# Interface mutations in a minibinder against Holliday junction resolvase

The binder covers a surface of Holliday junction resolvase where the edge of a β-sheet lies beside a helix, with hydrophobic side chains between them and glutamates on the sheet. The 82-residue minibinder pairs its strand with this edge, while its first and third helices contact either side. All structures and binding effects described here are computed predictions, not measurements.

Target sequence: MGAVRMTHKGKFKDKNAQRYLAYKSAIQWQLKQQLKGHKLFTGPVHVEIWFNMPIPASWSGKKKAEAVGTRHCKKPDIDNLTKGLFDSLNQLIWTDDNQVASMTVYKVYAESPGIEVLVKEVAA

Starting binder: SEKEELERLVEELRPIDRKRDLAVMKVAAEKGMTFNEFMAKLNIKLRELSGMAFVYIPQGFGIGKLKEEAKEVVDKILKIIQ

A model of the two together, with the target as the first chain:
Amino acid sequence: MGAVRMTHKGKFKDKNAQRYLAYKSAIQWQLKQQLKGHKLFTGPVHVEIWFNMPIPASWSGKKKAEAVGTRHCKKPDIDNLTKGLFDSLNQLIWTDDNQVASMTVYKVYAESPGIEVLVKEVAA
Amino acid sequence: SEKEELERLVEELRPIDRKRDLAVMKVAAEKGMTFNEFMAKLNIKLRELSGMAFVYIPQGFGIGKLKEEAKEVVDKILKIIQ
């Protein structure tokens, strides 16, 4: 039983899938803290997302410095990251994902890994 | 106006955070507030002035050094959101 559950969770083997599971609870906790006193968006929004990805520790100092801000073109996939993020944002920042009328999404190397989400109300 | 200034400052801060500066966390600590408390105050003002929200979810970051330019940006934001 336990081995099967751990194998099932480990079966995703995708760092992205495992990160998503722990990531979702961390995102929701952060959102609740950062949006205290904030009303849900109920109308159309534009969303800008930056997935700031870690630079491999094995790279030289020069290679790391040159990589900052450049496009990240490796796993995890940007669409999977976006889908996972939206699962966490729904009902915490806006009422329903269908409110997202437009978005821009970036995936880049960064020294300080993290997810930036900027939301702006837009005219219908 | 405060709206335009706050929007400009947030846009200034975002690339700084990508360079592992984490200025918000460090300046907030100097003022006796947590990162999330700072962000909550920021979001109240962003929603009120601009119909916006900005959230930042750190992913396994360590400590970083505070760059002077980043501290200046965060201090200006604090003047508006307090």

Each candidate is built on and compared with the current lead, initially the starting binder. Mutations always refer to the binder and are carried forward only where stated.

## The strand and its flanking helices

V55K, in the middle of the strand, is predicted to destabilize the complex greatly. Valine rests against target L31, Q34, L35 and V117. Lysine keeps the backbone hydrogen bond to V117 but packs only against target L35 and I93, probably placing a charge where it is poorly solvated.

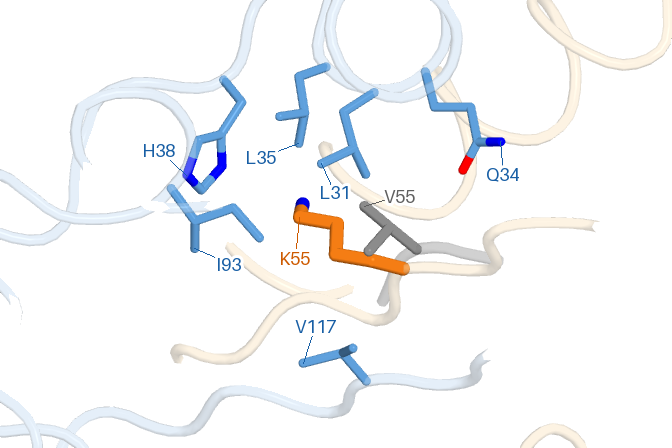
V55K, with the old side chain in gray, the new one in orange and target residues, including L31, L35, I93 and V117, in blue. Each close-up shows one of several predicted models, with close polar atoms joined by dashes; the text counts only contacts that most of the models share.

R18K, in the first helix, leaves computed binding about the same. Arginine lies against target W50 and forms a salt bridge with E116, whereas lysine only grazes target S112. New contacts, from binder R14 to target W50 and binder I63 to target E111, may compensate.

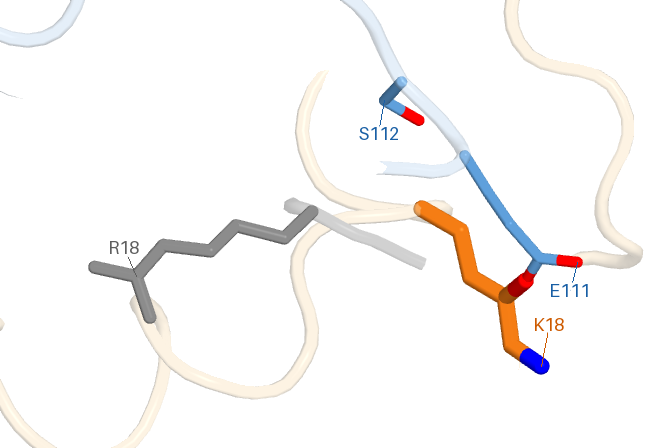
R18K near target E111 and S112, with the old binder overlaid on the new pose.

With R14Y, one helical turn away, computed binding goes down. Tyrosine contacts target W50 and L118 but gives up arginine's salt bridges to E48 and E116, suggesting that aromatic packing cannot replace a positive charge on this acidic patch.

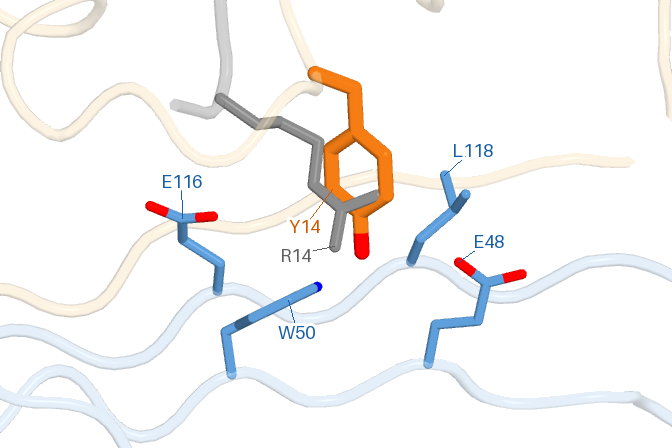
R14Y with target E48, W50, E116 and L118.

The N43A candidate, altered in the third helix, is a poorer predicted binder. Asparagine hydrogen-bonds to the backbone of target Q34 and touches L35. Alanine scarcely reaches Q34, so the helix probably loses a polar anchor.

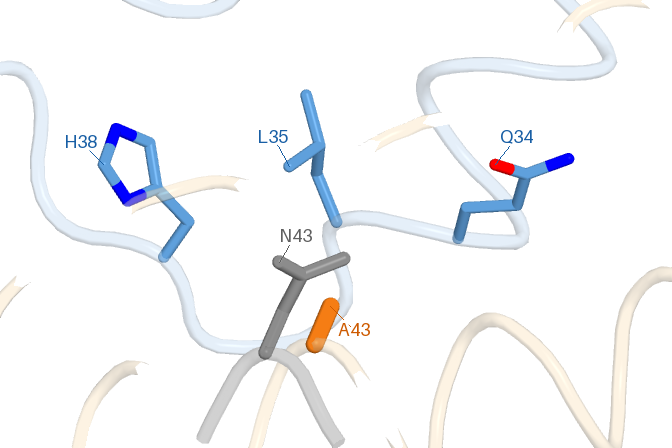
N43A with target Q34, L35 and H38.

## The end of the first helix and the strand

R20D, in the loop after the first helix, is predicted to stabilize the complex and enters the current lead. Arginine only brushes target E111 and S112, and aspartate brings a like charge near E111. That would ordinarily be unfavorable, so the contacts do not explain the gain.

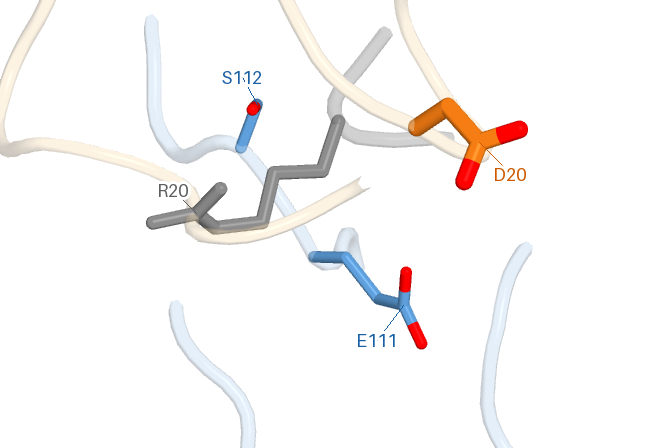
R20D beside target E111 and S112.

A53V, on the strand, has little effect on predicted stability. Valine retains the contact with target F41 and the backbone bond to V119, and adds packing against L35 and V119. Binder R47, however, loses interactions with target K39, L40 and E121, which may cancel the benefit.

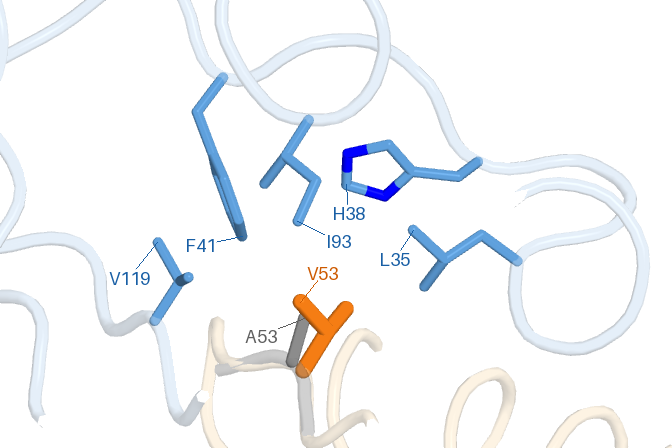
A53V among target L35, F41 and V119.

Computed binding goes up with K19A, at the end of the first helix, and this mutation joins R20D in the current lead. Lysine touches target V68, while alanine has no persistent partner. Binder R14 gains packing against target E116, but other contacts disappear, so the benefit may be indirect.

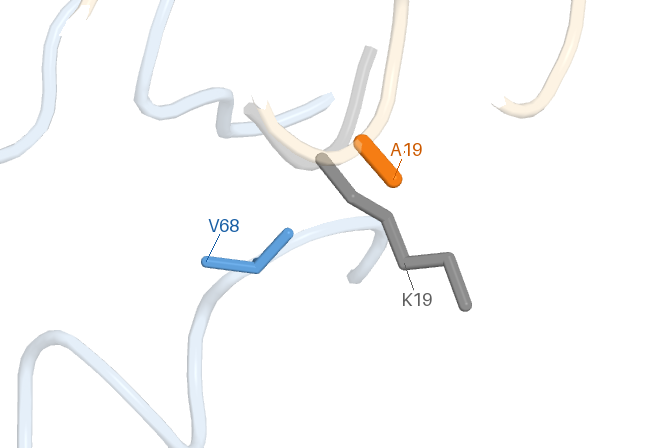
K19A with target V68.

## Side chains along the strand

F54Y leaves predicted stability essentially unchanged. Both rings lie against target E116 and L118, and the added hydroxyl finds no hydrogen-bond partner on the target.

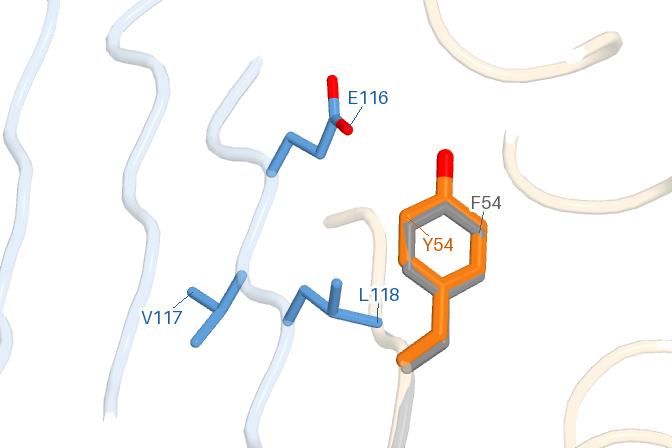
F54Y with target E116, V117 and L118.

F54I gives a comparable predicted binder. Isoleucine covers the same target residues, E116 and L118, which suggests that a hydrophobic side chain suffices here without being aromatic.

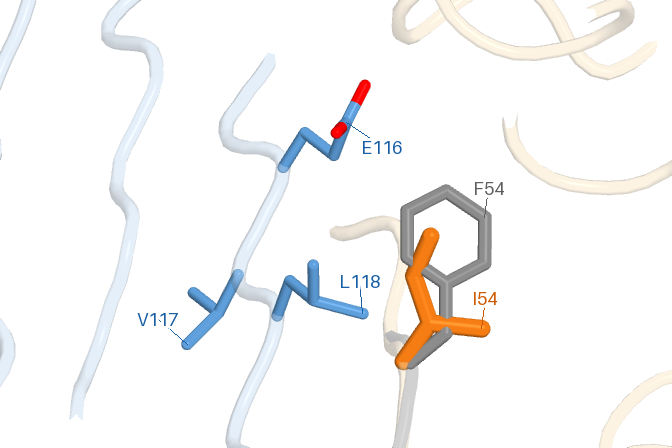
F54I with target E116, V117 and L118.

A53K is predicted to destabilize the complex. Lysine keeps alanine's contacts with target F41 and I93 and adds hydrogen bonds to target H38 and the K39 backbone. These may not repay the cost of a long, charged side chain in a hydrophobic site that accepts alanine or valine. Binder R14 also loses its salt bridge to target E48.

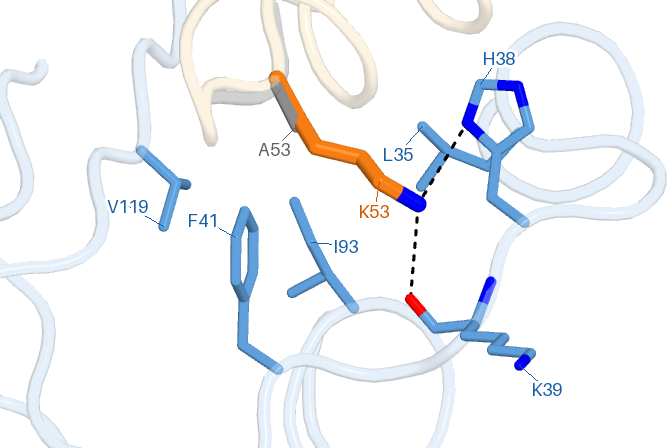
A53K among target L35, H38, K39, F41 and I93.

Computed binding holds steady with M52L, at the start of the strand. Methionine spans target L118 and K120, whereas leucine reaches only K120, so contact with L118 from this position appears dispensable.

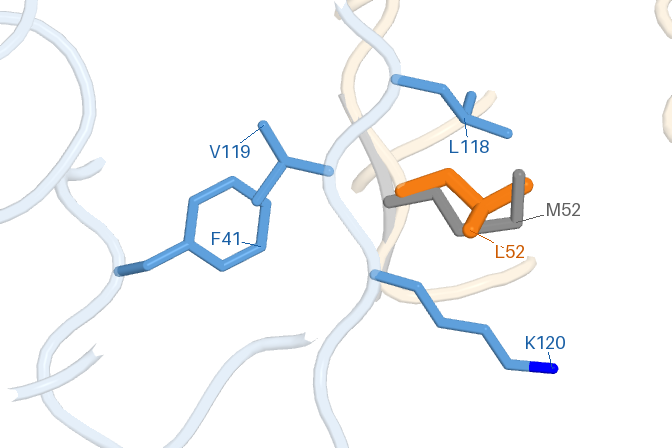
M52L near target L118 and K120.

## The third helix and both ends of the strand

A40Q, in the third helix, makes no appreciable difference to computed binding. Glutamine preserves the contact with target Q34, extends to K36 and hydrogen-bonds to its backbone. The new bond may simply replace one made with water.

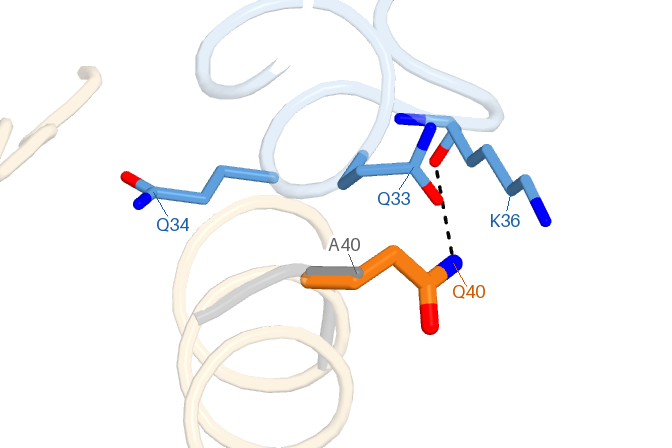
A40Q with target Q33, Q34 and K36.

Q59I, in the loop after the strand, yields neither a better nor a poorer predicted binder. Isoleucine trades packing against target P113 for Y20, while keeping contact with G114 and I115. The backbone bond to target P113 survives, which may explain the tolerance.

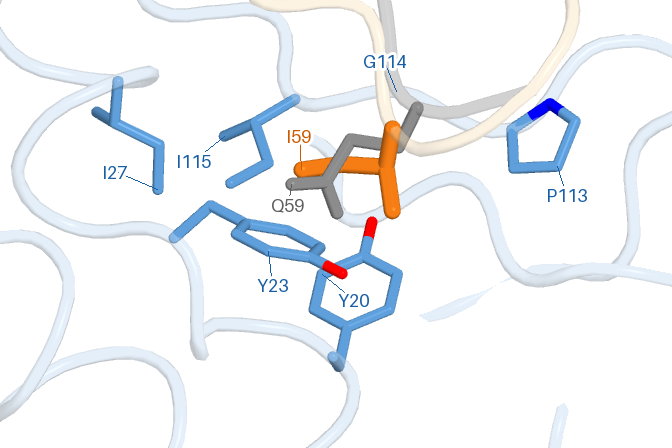
Q59I with target Y20, P113, G114 and I115.

With A53P, computed binding goes down sharply. No reliable bound arrangement emerges, so the new contacts are unknown. Alanine pairs with the backbone of target V119; proline lacks an amide hydrogen and constrains the chain, so it probably disrupts strand pairing.

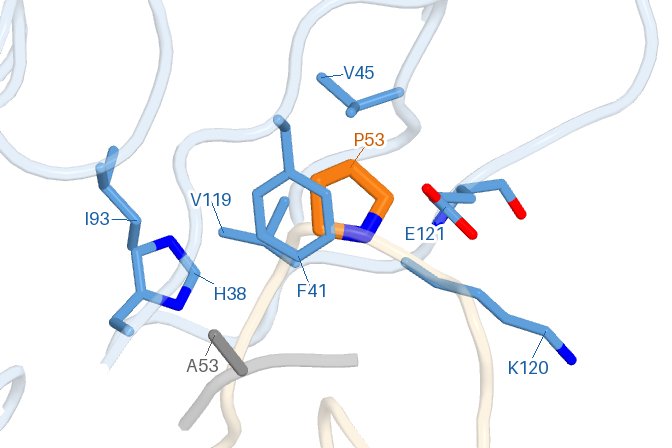
A53P overlaid on the earlier design's pose, near target F41, I93 and V119.

## Helical positions at the rim

D17L, in the first helix, makes a better predicted binder and is added to the current lead. Aspartate has no lasting target contact, and leucine only skims target S112. Nearby, however, binder R18 and D21 gain hydrogen bonds to S112, and binder Y56 gains one to the target P113 backbone. Leucine may help settle this segment, or removing a negative charge may suit the acidic surface.

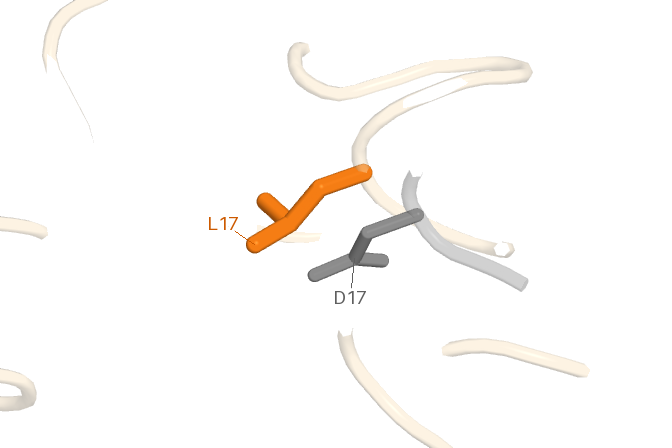
D17L, with no target residue close enough to be drawn.

Predicted stability is about the same with I44E, in the third helix. Isoleucine makes only glancing contact with target K36 and G37, and glutamate with K36 alone, without forming a salt bridge. Neither seems to contribute much.

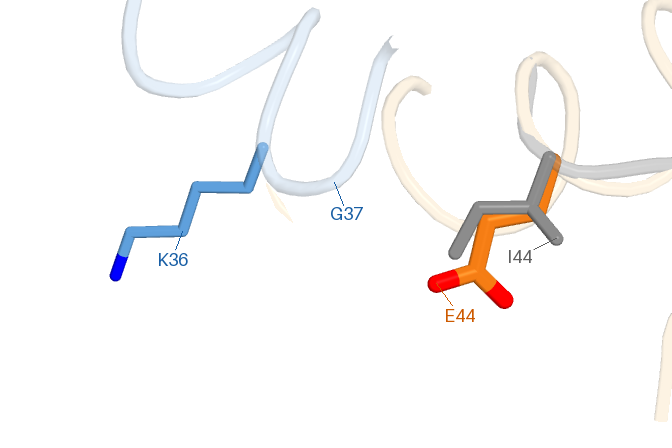
I44E near target K36 and G37.

N36L, in the same helix, leaves computed binding level. Leucine loses asparagine's hydrogen bond to target Q34 but still lies against Q33 and Q34 and also reaches W29, apparently an even exchange.

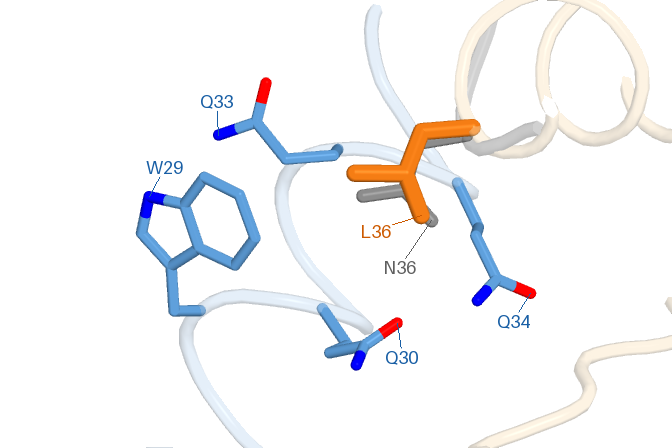
N36L with target W29, Q30, Q33 and Q34.

## The whole interface

The highest-ranked design combines D17L+K19A+R20D and is a far better predicted binder than the starting sequence, with a confidently modeled interface.

Final binder: SEKEELERLVEELRPILRADDLAVMKVAAEKGMTFNEFMAKLNIKLRELSGMAFVYIPQGFGIGKLKEEAKEVVDKILKIIQ

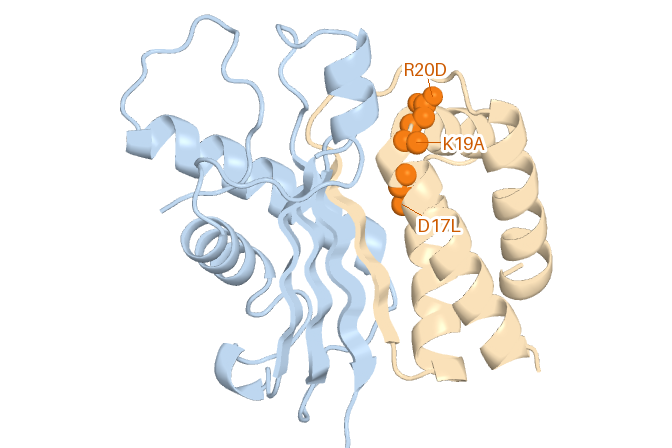
The final complex, with the target in pale blue, the binder in pale orange and the side chains of D17L+K19A+R20D as orange spheres.

The predictions favor a binder that extends the target's sheet, with backbone hydrogen bonds from binder G51, A53, V55, I57 and Q59 to target E121, V119, V117, I115 and P113, respectively. Side chains facing the target's hydrophobic groove are best kept nonpolar: alanine or valine at binder position 53, and valine at 55. Binder I57 packs in the same groove but is not varied. Position 54 accepts aromatic or branched hydrophobic residues.

On the flanks, the models prefer arginine at binder position 14, opposite target E48 and E116, and asparagine at 43, against the backbone of target Q34. They also favor leucine, alanine and aspartate at binder positions 17, 19 and 20, despite little direct contact. Binder positions 18, 36, 40, 44, 52 and 59 tolerate the substitutions examined. The changes to avoid, according to the predictions, are lysine at 53 or 55, proline at 53, and loss of the salt bridges at 14 or the hydrogen bond at 43.